# Swapping side chains in a minibinder against a succinoglycan biosynthesis protein

The target is a succinoglycan biosynthesis protein from Asticcacaulis.

Target sequence: MLAALAACKPAPSSSPQESKLETGTLSGEAEAIDGDSLRVDGVEVRLEGVDAFEYDQRCGAFACGEAASRQLKRLVAGAEVVCDPQGEDRYGRILAFCAVEGRDLGEAQVRAGLALAYRRYSDRYVAAEETAKRTRTGAWAYEVRAPEDFRHSQ

Starting minibinder sequence: MEEKLKKEMKKYAEKYKKIVKKLREEGKEDEISEEFMEIIEEIRENLGRVIYAYEDGDSYIVVLNPFDEPDKEYVFTITIEGDDVSVSVEVEKI

Co-folded model of the target and the binder:
Amino acid sequence: MLAALAACKPAPSSSPQESKLETGTLSGEAEAIDGDSLRVDGVEVRLEGVDAFEYDQRCGAFACGEAASRQLKRLVAGAEVVCDPQGEDRYGRILAFCAVEGRDLGEAQVRAGLALAYRRYSDRYVAAEETAKRTRTGAWAYEVRAPEDFRHSQ
Amino acid sequence: MEEKLKKEMKKYAEKYKKIVKKLREEGKEDEISEEFMEIIEEIRENLGRVIYAYEDGDSYIVVLNPFDEPDKEYVFTITIEGDDVSVSVEVEKI
């Protein structure tokens, strides 16, 4: 009785990388679904490392969720979106960093104060969030409730 | 009204350009974000409710509801290249 000699490739990441590469570098025309989700060439993508305000969420008198959705829609309108897949969530959505003409969409949402940096998943947008807070842009000029807390209170 | 607001926005952009140029010449780039906020506060006092504003590469985005047209969202894109300031605007009814 021997332990399975399942190929001892210490970096058997070829399967996960091949699974990620199934979408490869995903690019194409896009439609915003909400402030941190879009459909690129028919594929649903969630922006990695950000958590945008929910569509029906308000930040005091500011309709921060609708603003987040409108900005993402504006950023992708008529443009080629290029996404770098990072994995999938538990529902099978592609998690990715996406850009238009080299401009990171997640960063744009966070810099505008329309999304939080999700630092448990990435440090990529923490500096952008700190700048948005310091300059009181977007939701930071109003009452901010984390989208996660908003979802649980609904 | 669109042209009036665009002209006013250009005045703020010209003011900001001069401030940034001075700060860079003095090696004080770390003060630029505070000056940006001060300019946004002036815009908020005089033109309308600023929804958000931020820097995007060589451009600056300012989105506001004008005092006289609160049902509209004005999206200003401001580009400052050397001494040249350009402003474009998109208007959306909300």

All structures and binding effects here come from computation, not from measurement.

## Tyr54 to Trp

Swapping the binder's Tyr54 to Trp is expected to reduce affinity sharply relative to the starting design, which is the initial reference. In the reference, this tyrosine on the first strand hydrogen bonds to the target's Gln71 and rests against Gln71, Arg111 and Ala112. With Trp, the binder cannot be placed reliably. The indole is bulkier and has no hydroxyl, so it probably fits this patch poorly.

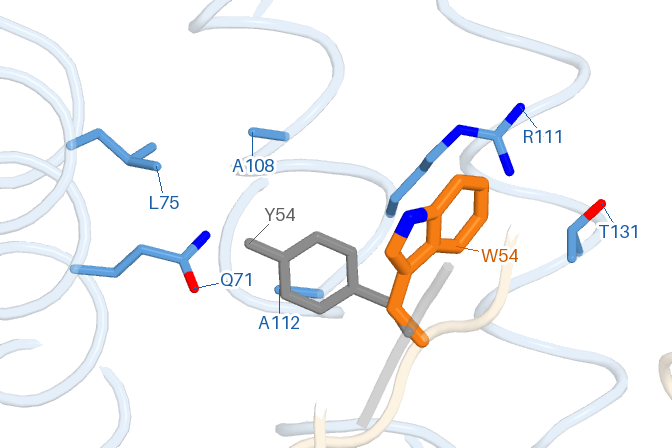
Tyr54 to Trp is overlaid on the reference pose, with the old side chain in gray, the new one in orange, and target residues including Gln71, Arg111 and Ala112 in blue. In every panel, a dashed line is a polar contact in that particular model; the text counts only contacts that most of the models share.

## Tyr54 to His

Changing the binder's Tyr54 to His is also expected to hurt badly, and the model finds no dependable binding mode. Histidine is aromatic and can hydrogen bond, but it is shorter than tyrosine. It may be unable to reach the target's Gln71 while covering Arg111 and Ala112. With a larger and a smaller ring both faring poorly, aromatic character alone seems insufficient.

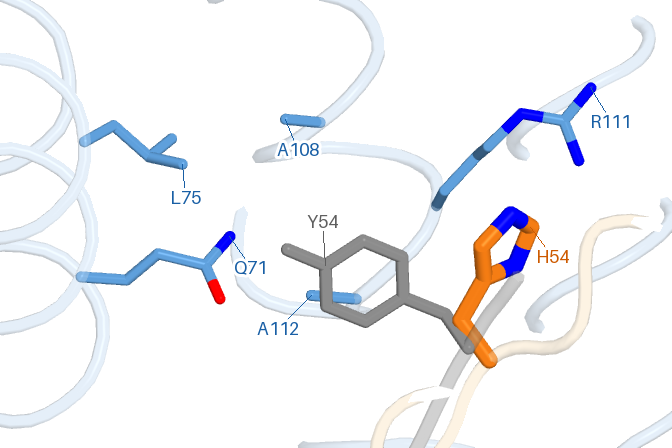
Tyr54 to His is overlaid on the reference pose near the target's Gln71, Arg111 and Ala112.

## Tyr52 to Gln

Replacing the binder's Tyr52 with Gln is expected to cause a large drop in affinity. Also on the first strand, Tyr52 hydrogen bonds to the target's Gln71 and Arg74 and lies against Gln71, Ala112 and Leu114. The Gln design has no trustworthy docked structure. An amide can still hydrogen bond, but it likely makes a poor substitute for a broad ring beside alanine and leucine.

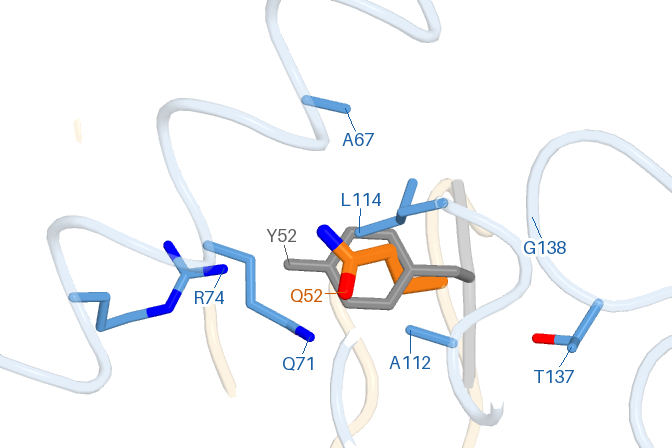
Tyr52 to Gln is overlaid on the reference pose among the target's Gln71, Arg74, Ala112 and Leu114.

## Tyr52 to Met

The binder swap Tyr52 to Met is expected to hurt a great deal too, leaving the placement uncertain. Methionine offers a greasy surface for the target's Ala112 and Leu114, but cannot reproduce the hydrogen bonds to Gln71 and Arg74. Taken with the Gln result, this suggests that the site needs both a flat hydrophobic body and a polar tip, which tyrosine combines.

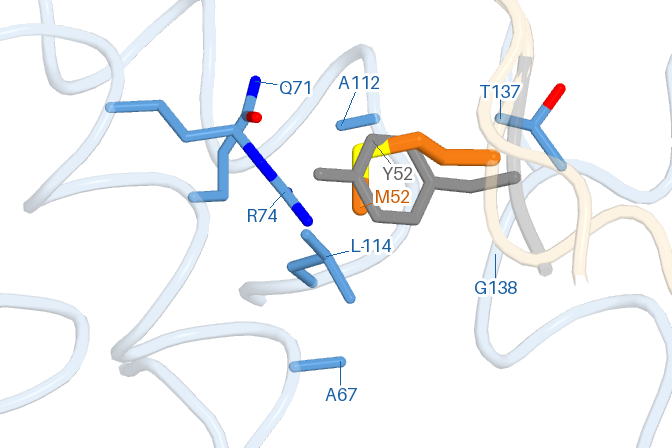
Tyr52 to Met is shown with the target's Gln71, Arg74, Ala112 and Leu114.

## Tyr54 to Ile

With the binder's Tyr54 changed to Ile, affinity is expected to fall steeply, and no convincing complex emerges. Isoleucine generally suits a strand, but it is short and cannot hydrogen bond to the target's Gln71 through its side chain. Trp, His and Ile together point to a need for tyrosine's particular length, shape and hydroxyl.

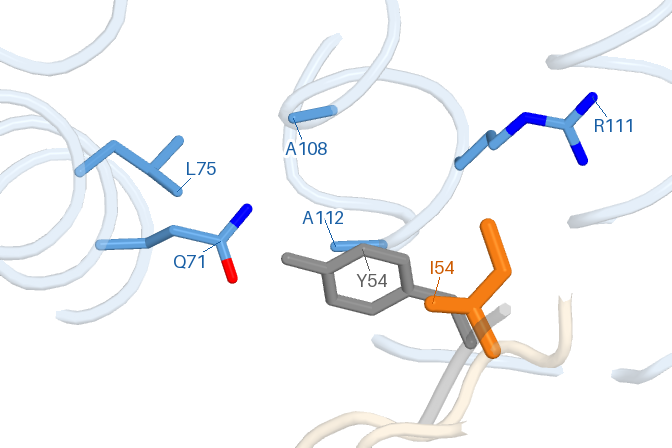
Tyr54 to Ile is overlaid on the reference pose beside the target's Gln71, Arg111 and Ala112.

## Glu73 to Val

Swapping the binder's Glu73 to Val is expected to reduce affinity greatly. The glutamate extends from the third strand to form a salt bridge with the target's Arg70. Valine has neither the charge nor the reach for that, and this design does not dock reliably. The lost ion pair is a plausible cause.

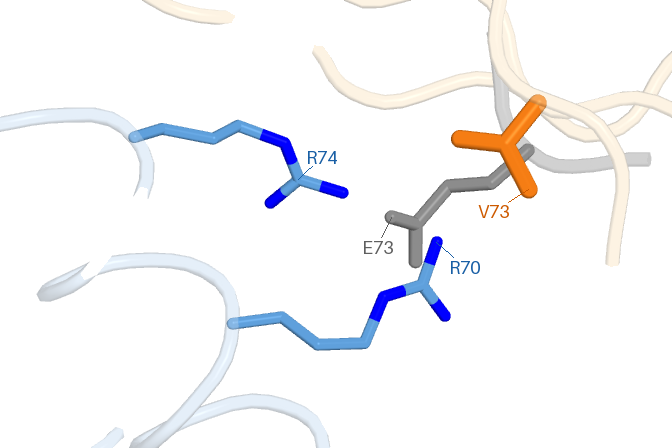
Glu73 to Val is shown next to the target's Arg70 and Arg74.

## Met37 to Asp

Putting Asp in place of the binder's Met37 is expected to hurt severely. Met37 sits on the second helix and leans on the target's Thr135, whereas the Asp design has no well-defined position on the target. A short, charged side chain probably cannot replace that nonpolar contact, and aspartate is also less comfortable in a helix.

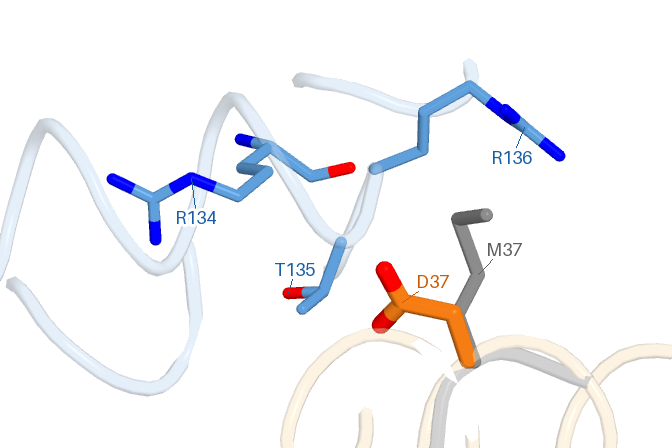
Met37 to Asp is overlaid on the reference pose near the target's Arg134, Thr135 and Arg136.

## Glu73 to Ala

Trimming the binder's Glu73 to Ala is expected to reduce affinity by a wide margin, again without a dependable complex. Alanine is too small to be a likely source of clashes. What it shares with valine is the inability to pair with the target's Arg70, which strengthens the case for that salt bridge.

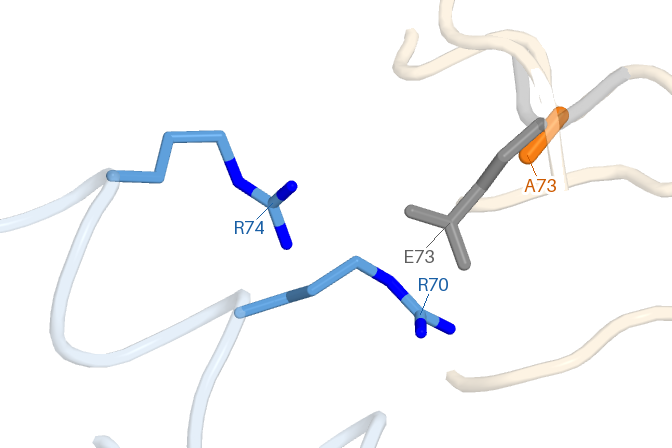
Glu73 to Ala is overlaid on the reference pose by the target's Arg70 and Arg74.

## Ile94 to Lys

The swap of the binder's Ile94 to Lys is expected to hurt considerably. This C-terminal loop residue only grazes the target's Arg70, yet with Lys the binder's placement becomes unreliable. So light a contact hardly explains the size of the effect, though repulsion between lysine and arginine may contribute.

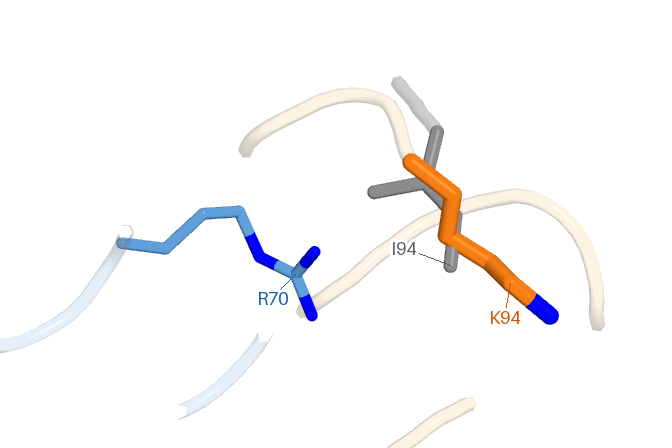
Ile94 to Lys is overlaid on the reference pose beside the target's Arg70.

## Ile94 to Val

Shortening the binder's Ile94 to Val is expected to leave affinity about the same. Valine brushes the target's Arg70 just as isoleucine does. This suggests that the trouble with Lys lies in what it adds, more than in losing isoleucine's exact shape. The starting design remains the reference.

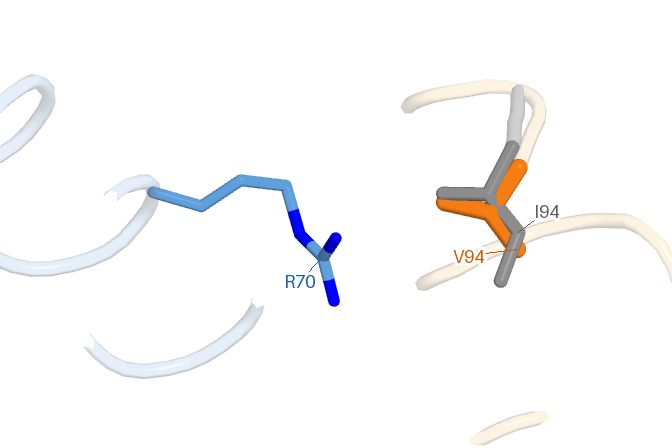
Ile94 to Val is shown with the target's Arg70.

## Ile51 to Gln

Changing the binder's Ile51 to Gln is expected to enhance affinity greatly. Both side chains rest against the target's Phe62 from the first strand, and the new contacts appear elsewhere. The binder's Ser33 gains a hydrogen bond to the target's Arg134, and the binder's Ile94 now presses against Arg70.

The local contact does not explain the gain. One possibility is that the flexible glutamine, with no branch near the backbone, lets the whole binder settle better. This design becomes the reference.

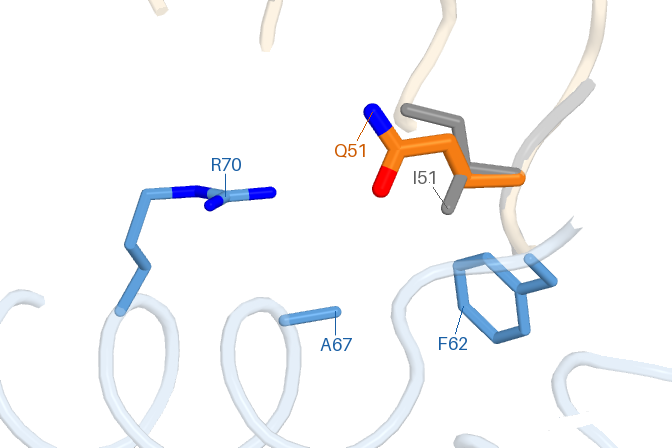
Ile51 to Gln is shown near the target's Phe62, Ala67 and Arg70.

## Glu73 to Asp

Against the new reference, the binder swap Glu73 to Asp is expected to reduce affinity sharply. Here Glu73 lies along the target's Arg70 and forms salt bridges with both Arg70 and Arg74, while Asp keeps only the bridge to Arg70. The binder's Glu92 picks up both arginines, but Ile94 loses its snug contact with Arg70, and the binder's Ala53 loses a backbone hydrogen bond to the target's Thr137.

Charge alone is apparently not enough. Glutamate's extra methylene may let it span the arginines without shifting the binder.

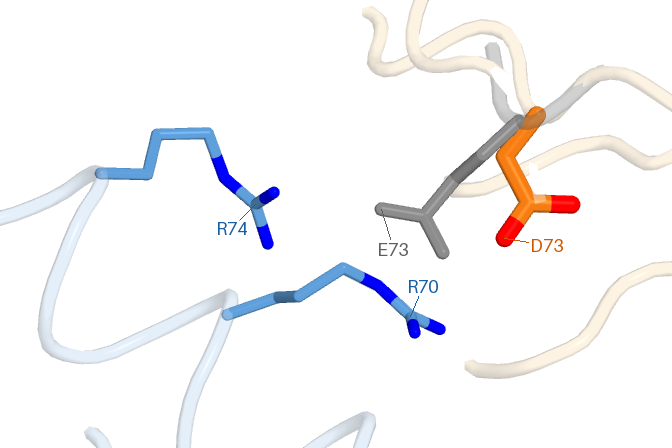
Glu73 to Asp is shown facing the target's Arg70 and Arg74.

## Glu90 to Pro

Replacing the binder's Glu90 with Pro is expected to hurt badly. Glu90, on the fourth strand, has only a marginal contact with the target's Arg74, and Pro makes no lasting contact. The binder's Tyr52 gains contact with the target's Phe62, but the Ser33 hydrogen bond to Arg134 and the packing of Ile94 against Arg70 both disappear.

Proline lacks a backbone NH and restricts the chain, so it may distort the sheet. Losing a negative charge near the arginines could also matter.

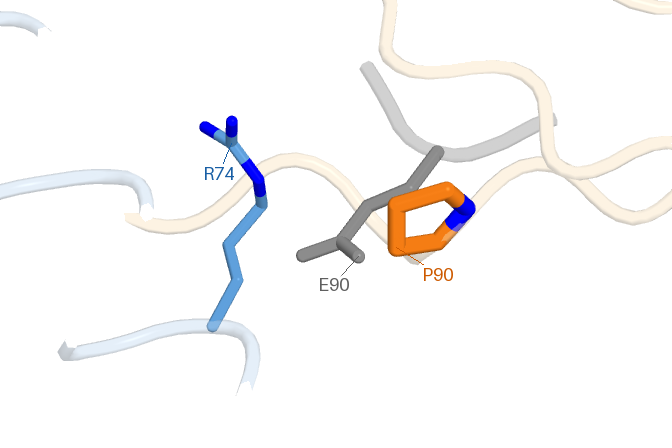
Glu90 to Pro is shown near the target's Arg74.

## Gln51 to Tyr

A large loss of affinity is expected when the binder's Gln51 is swapped to Tyr. Tyrosine keeps the contact with the target's Phe62 and adds a backbone-to-backbone hydrogen bond with Gly138. The binder's Glu92 also gains a salt bridge to Arg74, while Ser33 loses its hydrogen bond to Arg134.

More contacts do not guarantee a better design, and these do not fully explain the result. Like isoleucine, the bulky ring may keep the binder from sitting as it does with glutamine.

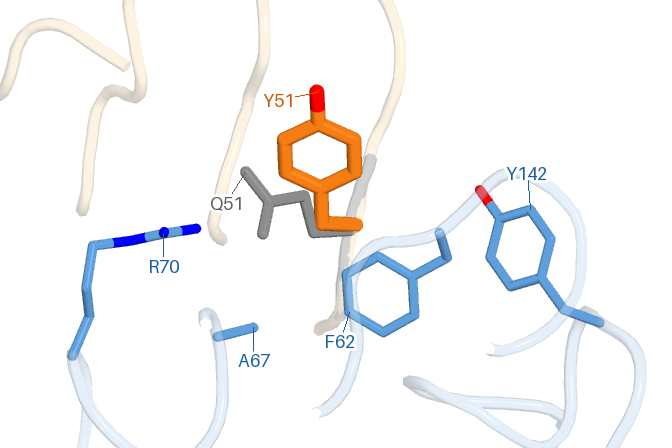
Gln51 to Tyr is shown among the target's Phe62, Ala67, Arg70 and Tyr142.

## Ser33 to Glu

Swapping the binder's Ser33 to Glu is expected to help. From the second helix, serine offers a hydrogen bond to the target's Arg134. Glutamate turns this into a salt bridge and also lies against Arg134 and Thr135. The complementary charge and longer side chain likely give a firmer hold on this target helix. The design, now carrying Gln51 and Glu33, becomes the reference.

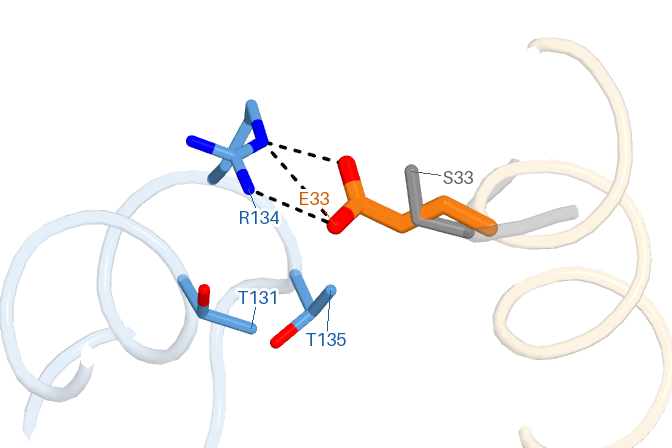
Ser33 to Glu is shown beside the target's Thr131, Arg134 and Thr135.

## Asp56 to Ala

Cutting the binder's Asp56 back to Ala is expected to make little difference to affinity. Asp56, on the first strand, touches the target's Arg103 and forms a salt bridge with it, whereas Ala has no persistent target contact. Unlike the Glu73 bridges, this one looks dispensable, perhaps because Arg103 sits in a loop where water can readily stand in for a partner. The reference keeps Asp56.

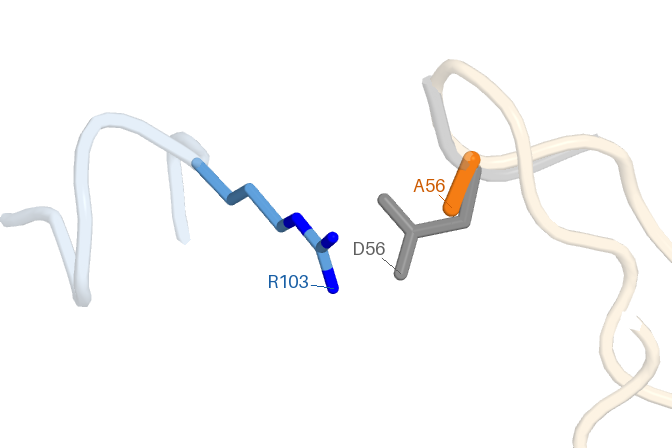
Asp56 to Ala is shown with the target's Arg103.

## Met37 to Gln

The binder swap Met37 to Gln is expected to reduce affinity. Glutamine still reaches the target's Thr135, but the binder's Glu33 no longer lies closely against Arg134, and Ala53 loses its backbone hydrogen bond to Thr137. The two side chains are similar in length, so the polar amide may simply seat the helix less well than methionine's nonpolar end.

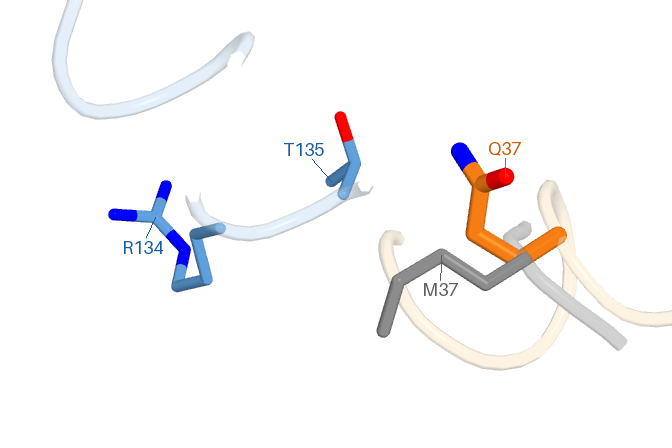
Met37 to Gln is shown next to the target's Arg134 and Thr135.

## Met37 to Glu

Changing the binder's Met37 to Glu is expected to hurt as well. Contact with the target's Thr135 persists, so the contacts alone do not account for the drop, but the new charge forms no salt bridge with nearby Arg134. Asp, Gln and Glu all fare worse than Met, suggesting a preference for a nonpolar side chain here. Met37 stays.

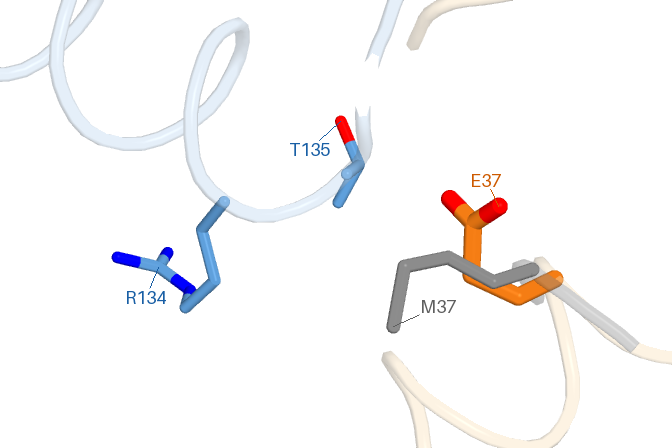
Met37 to Glu is shown next to the target's Arg134 and Thr135.

## The best design and what this target wants

The best design carries Ile51 to Gln and Ser33 to Glu. It is expected to have much higher affinity than the starting binder, and its interface is predicted with confidence.

Final sequence: MEEKLKKEMKKYAEKYKKIVKKLREEGKEDEIEEEFMEIIEEIRENLGRVQYAYEDGDSYIVVLNPFDEPDKEYVFTITIEGDDVSVSVEVEKI

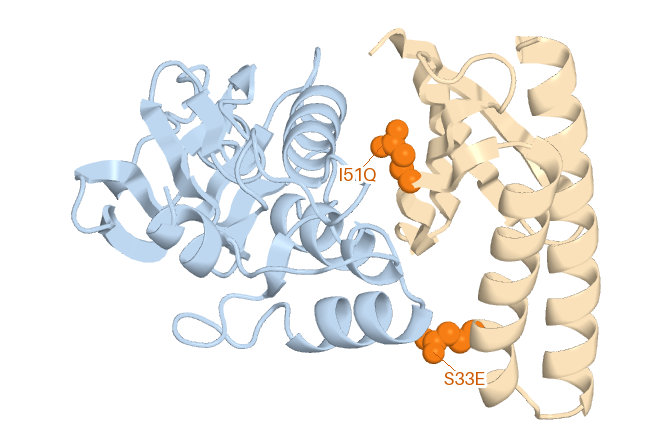
The final complex is shown with the target in pale blue, the binder in pale orange, and the side chains that differ from the start as orange spheres.

The predictions favor a first strand anchored by the binder's Tyr52 and Tyr54. Both hydrogen bond to the target's Gln71 while their rings cover the surface around Arg111, Ala112 and Leu114, and no replacement tried is tolerated. Between them, the backbone of Ala53 bonds to the target's Thr137. At binder position 51, against the target's Phe62, Gln is preferred over Ile or Tyr.

Around that core, the predictions favor long acidic side chains facing the target's helical arginines: Glu73 for Arg70 and Arg74, and Glu33 for Arg134. They also favor nonpolar Met37 against the target's Thr135. The binder's Val75 rests on Arg74 but is untested. There appears to be some freedom at position 56, where Ala does about as well as Asp, and at position 94, where Val matches Ile in the starting design.

The changes to avoid, according to the predictions, are replacing either tyrosine, shortening or neutralizing Glu73, making position 37 polar, putting Pro in the strand at position 90, and placing Lys at position 94 beside the target's Arg70.